Researcher: How does a binder grip a surface where oily side chains lie among charged ones, beside a strand with backbone groups to satisfy? That is the problem for an 80-residue minibinder against 3-dehydroquinate synthase from Thermoplasma volcanium.

The target sequence: MDTQRFVITMNGDNISFIVGDNAINHLSEEAGKYDSIVIMISKTVEEMYANHIPDVGSFGNSVVKISLNDGESLKSLRNYQKIVKVLLERKVDRRSLLVYIGGGTVGDLAGFVASTYKRGVMMIAVPTTLLAQVDSSIGGKNGLDFSDVKNVIGTFYNPYMVIDDTVFLKNNSFIIREGMSEVIKYAIISGGDMYDTLNRCSIDNFDACATNIIKLSVKIKSEIVNRDFYDRTGIRSVLNLGHTIAHGIEGATKGSISHGKAVATGMLVEAHIGEKYGNTNHEVIEAIRDLMKRYGIEELNLKEIGPGNILRYISNDKKIMEGYINMPVPSEIGKVITMKATERMISDGINTFIKENDAS

The starting binder: LTPEELRNNLIESALMQAKFSASDVLMDLEEYAFENGGDDPIVQQGISDTKKIIRALEAGLKVVAEASGGKKSILNVTIN

In silico complex, binder last:
Amino acid sequence: MDTQRFVITMNGDNISFIVGDNAINHLSEEAGKYDSIVIMISKTVEEMYANHIPDVGSFGNSVVKISLNDGESLKSLRNYQKIVKVLLERKVDRRSLLVYIGGGTVGDLAGFVASTYKRGVMMIAVPTTLLAQVDSSIGGKNGLDFSDVKNVIGTFYNPYMVIDDTVFLKNNSFIIREGMSEVIKYAIISGGDMYDTLNRCSIDNFDACATNIIKLSVKIKSEIVNRDFYDRTGIRSVLNLGHTIAHGIEGATKGSISHGKAVATGMLVEAHIGEKYGNTNHEVIEAIRDLMKRYGIEELNLKEIGPGNILRYISNDKKIMEGYINMPVPSEIGKVITMKATERMISDGINTFIKENDAS
Amino acid sequence: LTPEELRNNLIESALMQAKFSASDVLMDLEEYAFENGGDDPIVQQGISDTKKIIRALEAGLKVVAEASGGKKSILNVTIN
Repeated sequence: MDTQRFVITMNGDNISFIVGDNAINHLSEEAGKYDSIVIMISKTVEEMYANHIPDVGSFGNSVVKISLNDGESLKSLRNYQKIVKVLLERKVDRRSLLVYIGGGTVGDLAGFVASTYKRGVMMIAVPTTLLAQVDSSIGGKNGLDFSDVKNVIGTFYNPYMVIDDTVFLKNNSFIIREGMSEVIKYAIISGGDMYDTLNRCSIDNFDACATNIIKLSVKIKSEIVNRDFYDRTGIRSVLNLGHTIAHGIEGATKGSISHGKAVATGMLVEAHIGEKYGNTNHEVIEAIRDLMKRYGIEELNLKEIGPGNILRYISNDKKIMEGYINMPVPSEIGKVITMKATERMISDGINTFIKENDAS
Repeated sequence: LTPEELRNNLIESALMQAKFSASDVLMDLEEYAFENGGDDPIVQQGISDTKKIIRALEAGLKVVAEASGGKKSILNVTIN
């Protein structure tokens, strides 16, 4: 598999992407331009891929390697303080390079450190999950959680280089399925080449398709983000397709259901809401369902989870202005619109999905 | 890395890791004191002792820094 290199301009920043098998081997050359290097690495990834990741101790004259336990609790002010203290004690200056190697939580913390430490240091992103490669690493959002509120402390800050090494994805169907829920979202938003590509590929031959799927995902998300980088105008909100219902599912199950499963079923429910109360073509529901089967993503049993529980978490988590929320729904393949959705409309969509699954 | 560089890097990493652990203990003790009125002599002695340990670790880190002469170095720490 050949690596692909391309540049994406995002908010006036030129971001270099390297995508493909062994793309991480380009890290040594780029890091060699720096005397002082900070490595923030997932401990799980470090242990599992010790023979794949370059010897980071050889990158420069001063290396700080910080091994991190993955998970949402990583994104805390306490951990931020520990990291900054280490950087200060090692006299890391603004000319230093920060490299992160890990998933979305490592990336969010690393980006917050990079953007804030001495008002900004250069950053290379090495996302190691498909979800991070196609979603979390794109759009410049970095941050911490506080008082059980996700991402309440954050920055908008881009890496200058992203290395999407597909070796981290091999033989890991869970990581692939988790990221493919967001990729299916992009196919419904964009249609065209992404939708056609997903119909030519499957979970069984994902390795042959991975580089192209990641490249197309980066382009689609970047185009949307570029129109609303600071997320102020509502344009980025189409990226939340499936996420209203997914947040309710994740809350109702106390995190026992993965994000990818929740988003995938969430897109189906939101399409049912759009079919009943909006302009969603039924073909879109079938397209989502067919892609989920193709990539081995199971539909959740929302009757078992409890539609009332799901709705309660949606209502608690969202600020309802004038009795509704603005929710993306697909109208056709390649077109997502925002509709005003009341609590009753959302409840009806969940129940319609449940009835359809009972009939099949 | 030379043997001296490796020795100094290993000592620095061990001291920094110990300082992280002591700092977590200090933060836990201070939080407990804040939540529970702050005048328990056992808790206050724990805070004092932990601060002394942190200062000793900082002194050790300073010794390692003075022994290192601008040579190649790597610091390894873990955050849990």

Modeller: It has to match each kind of chemistry in the proper place. All structures and binding outcomes here are computed, not measured.

Researcher: If M27L were made, would binding suffer?

Modeller: No, it is predicted to hold steady. In the binder's first helix, Met27 rests against the target's Arg78, and leucine does likewise, so the two seem to offer comparable nonpolar surface. Methionine stays.

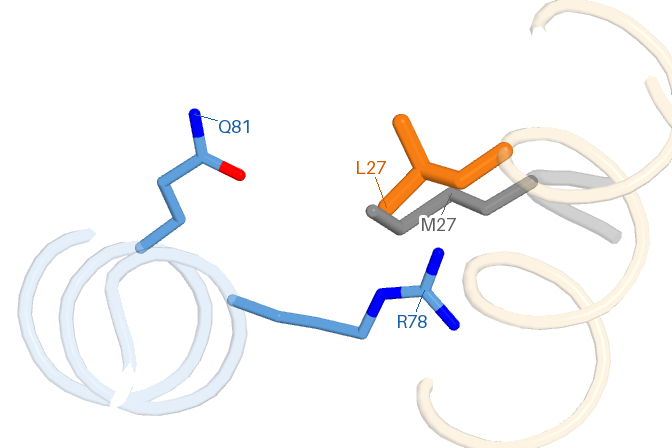
M27L, with the old side chain gray, the new one orange, and target Arg78 and Gln81 blue. Each close-up shows one of several predicted models, with close polar atoms joined by dashes; some don't hold up in repeat predictions, and the text doesn't count them.

Researcher: True or false: T78N would favor binding.

Modeller: False; predicted binding is about the same. Thr78, on the binder's strand, lies against target Ser67, whereas asparagine only grazes that serine and Lys43. The packing apparently matters little, and the starting design stands.

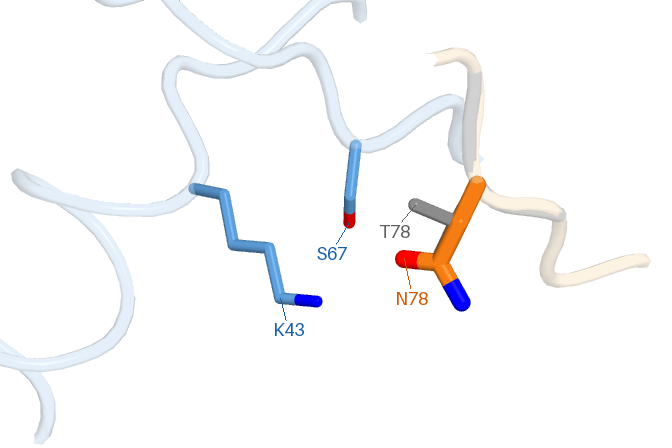
T78N beside target Lys43 and Ser67.

Researcher: Should I expect M27W to leave binding intact, or change it?

Modeller: Expect a change for the better. Tryptophan keeps the contact with target Arg78 and also reaches target Leu77. Its broad ring probably covers surface that methionine and leucine cannot. This variant becomes the best design so far.

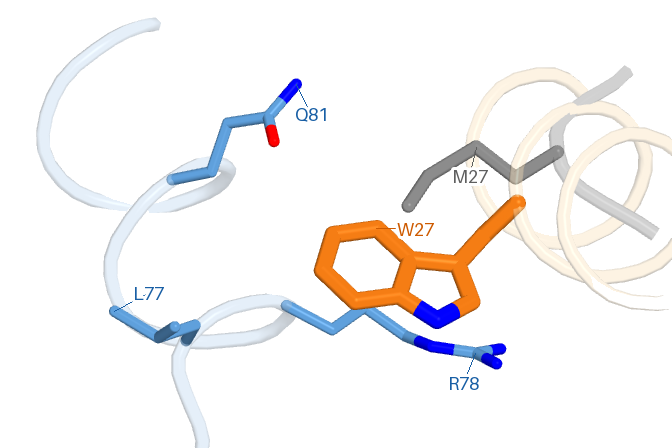
M27W with target Leu77, Arg78 and Gln81.

Researcher: Is binding impaired by W27A?

Modeller: Yes, in the prediction. Alanine loses target Leu77 and hardly reaches Arg78, supporting the idea that this position rewards a large packing surface. Trp27 stays.

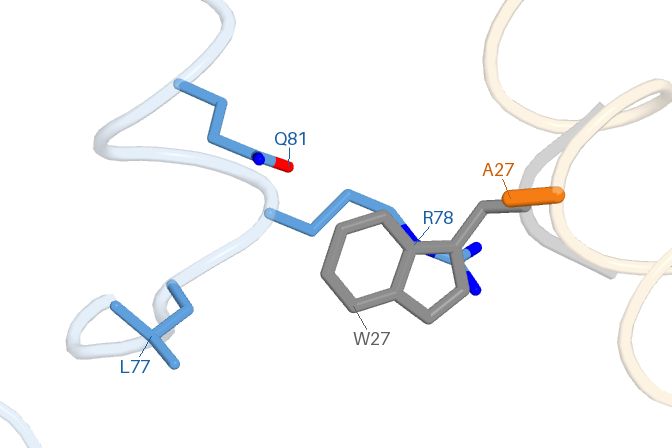
W27A with target Leu77, Arg78 and Gln81.

Researcher: Might you tell me whether V77P makes this a weaker binder?

Modeller: Yes, it is predicted to be far weaker. Binder Val77 sits against target Ile66 and forms backbone hydrogen bonds with Lys65 and Ser67, pairing strand with strand. With proline, no reliable bound arrangement emerges. Proline lacks an amide hydrogen and restricts the backbone, so it likely disrupts that pairing. Valine is kept.

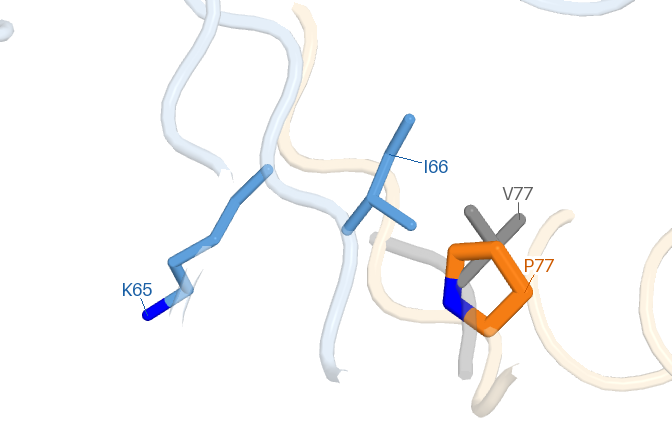
V77P opposite target Lys65 and Ile66.

Researcher: If K19R and I79F were made together, would binding suffer?

Modeller: Yes, predicted binding suffers, and neither is carried forward. In the first helix, arginine keeps Lys19's salt bridge to target Glu89 but presses against the target's Lys85, another positive charge. On the binder's strand, phenylalanine retains Ile79's backbone pairing and its packing with target Ile66, Leu68, Asn79, Lys82 and Ile83.

Elsewhere, binder Glu58 gains a salt bridge to target Lys85, while some contacts with target Glu89 and Arg90 disappear. Repulsion or crowding could be responsible, but this variant cannot separate the substitutions.

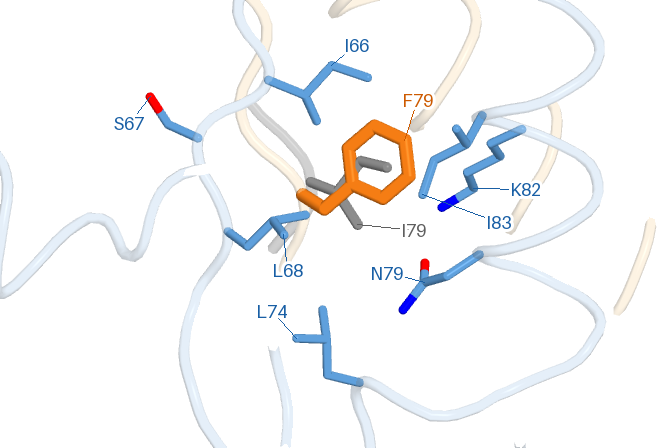
I79F among target residues including Ile66, Leu68, Asn79, Lys82 and Ile83.

Researcher: True or false: relative to the best design so far, K72V would favor binding.

Modeller: False; it is predicted to disfavor binding. Lys72, in the loop before the binder's strand, leans on target Asn61. Valine only brushes Asn61 and Ser62, and binder Ile74 loses its packing with target Val63. The short, branched side chain may unsettle the start of the strand. Lysine stays.

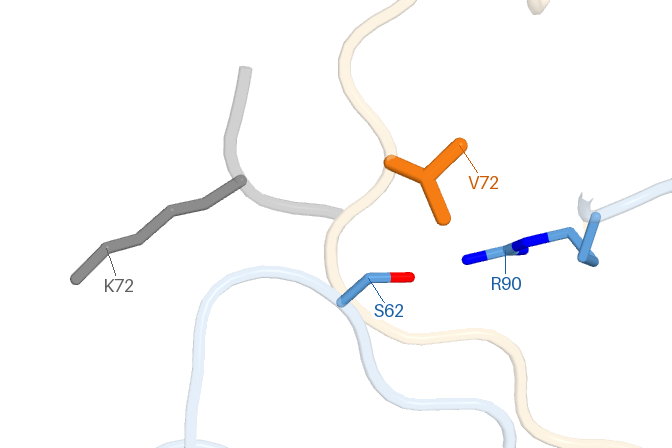
K72V near target Ser62 and Arg90, with the old binder laid onto the new pose.

Researcher: Should I expect I74W to leave binding intact, or change it?

Modeller: Expect a change for the worse, so Ile74 remains. Either side chain on this strand position meets target Gly57 and Val63. Binder Asn76 gains packing with target Lys65, while binder Ser73 loses a backbone hydrogen bond to target Arg90. The bulky ring may nudge the strand, though the contacts give no clear explanation.

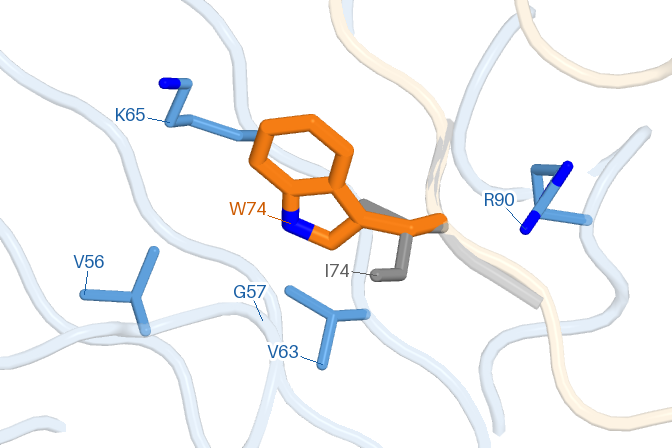
I74W with target Val56, Gly57, Val63, Lys65 and Arg90.

Researcher: Is binding impaired by I79W?

Modeller: Yes, predicted binding is severely impaired. Binder Ile79 nestles between the target's strand and helix, against Ile66, Leu68 and Ile83, whereas the tryptophan variant has no convincing placement on the target. The pocket is probably too small for the ring, which would also fit the variant containing phenylalanine. Isoleucine stays.

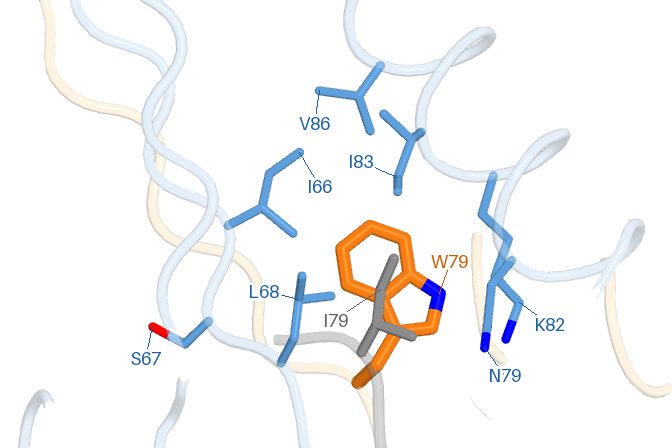
I79W among target residues including Ile66, Leu68, Ile83 and Val86.

Researcher: I wonder whether D24A makes this a weaker binder.

Modeller: Yes, far weaker by prediction. Asp24, in the binder's first helix, forms salt bridges with target Arg78 and Lys82. With alanine, the complex cannot be modelled with confidence. A carboxylate between those positive groups likely anchors the helix, and it is retained.

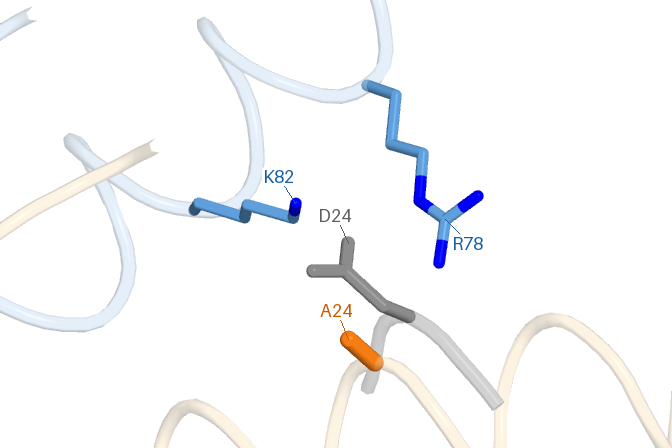
D24A facing target Arg78 and Lys82.

Researcher: If F20L were made, would binding suffer?

Modeller: No, predicted binding actually improves, and Leu20 joins the best design so far. Like phenylalanine, it reaches from the first helix to target Lys82 and Val86. Binder Asp24 now also packs against that lysine, while binder Glu12 loses packing with target Arg90. The smaller side chain may let the helix settle better, but the contacts alone do not establish why.

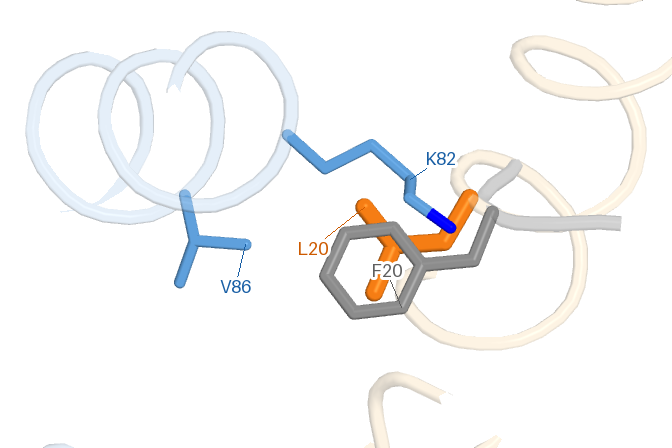
F20L against target Lys82 and Val86.

Researcher: True or false: L75P would favor binding.

Modeller: False; it is predicted to disfavor binding strongly. Binder Leu75 pairs its backbone with target Val63 and Lys65 and rests against Val64 and Arg90. Proline keeps the packing but loses the hydrogen bond to Val63, and binder Ser73 loses its pairing with target Asn61. The strand seems to fray, and new contacts elsewhere do not compensate. Leucine stays.

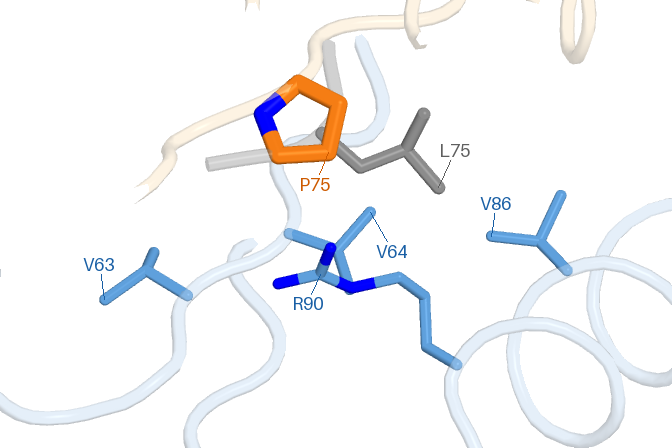
L75P with target Val63, Val64, Val86 and Arg90.

Researcher: Should I expect S73R to leave binding intact, or change it?

Modeller: Expect a change for the better, so Arg73 is carried forward. The strand's backbone pairing with target Asn61 and Val63 persists, while serine's side-chain hydrogen bond to target Arg90 gives way to packing. That brings like charges together, but arginines can stack, and the added contact may outweigh the repulsion.

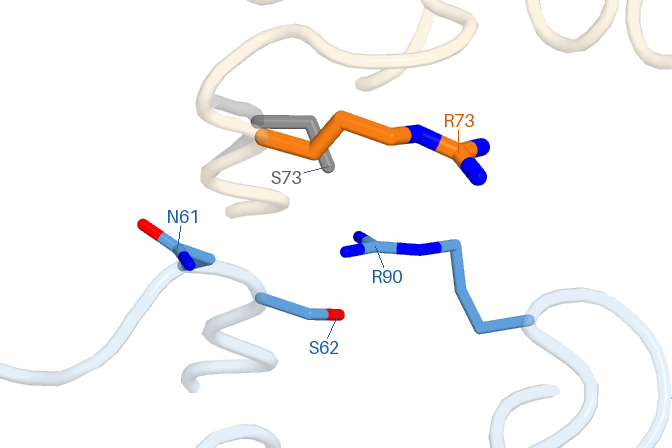
S73R near target Asn61, Ser62 and Arg90.

Researcher: Is binding impaired by K19L together with I54M?

Modeller: Not at all; it is predicted to be enhanced, and both are kept. Binder Leu19 trades lysine's salt bridge with target Glu89 for packing against Lys85 and Glu89, plausibly along their nonpolar stems. In the binder's second helix, Ile54 has no consistent target contact, and methionine just skims Lys85. Binder Ser23 also gains a hydrogen bond to target Gln81. Neither substitution can be credited alone.

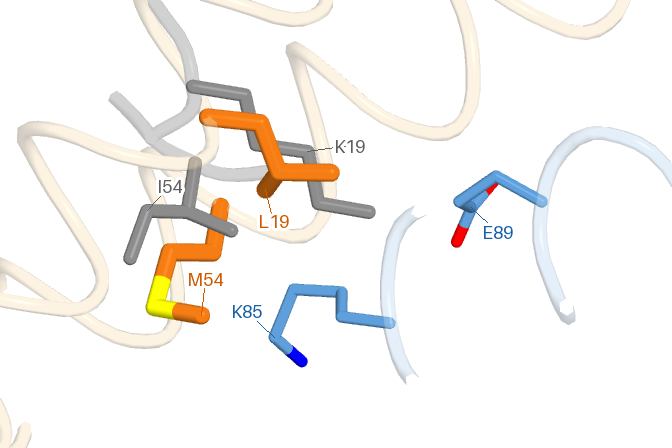
K19L and I54M with target Lys85 and Glu89.

Researcher: Which design is best overall?

Modeller: The one carrying K19L, F20L, M27W, I54M and S73R. It is predicted to bind far better than the start, with a confidently modelled interface.

Its sequence: LTPEELRNNLIESALMQALLSASDVLWDLEEYAFENGGDDPIVQQGISDTKKIMRALEAGLKVVAEASGGKKRILNVTIN

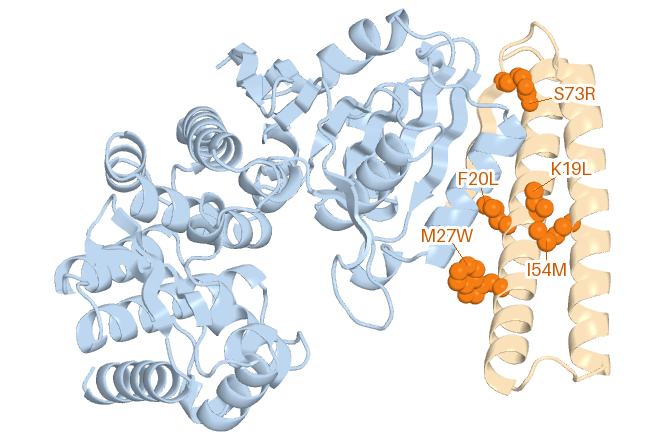
The whole final complex, with the target pale blue, the binder pale orange, and side chains that differ from the start as orange spheres.

Researcher: What does this target want from a binder?

Modeller: The predictions favor a strand whose positions 73, 75, 77 and 79 pair with the target's backbone from Asn61 to Asn69. On the binder, they prefer lysine to valine at 72, arginine to serine at 73, and isoleucine to tryptophan at 74 and 79, with aliphatic Leu75 and Val77 between.

Along the binder's first helix, they favor Asp24's negative charge facing target Arg78 and Lys82, a broad aromatic ring at 27, and a medium-sized hydrophobic side chain at 20. Binder Leu19 and Met54 are supported only as a pair. They weigh most heavily against proline in the paired strand, tryptophan at 79, and removing the carboxylate at 24.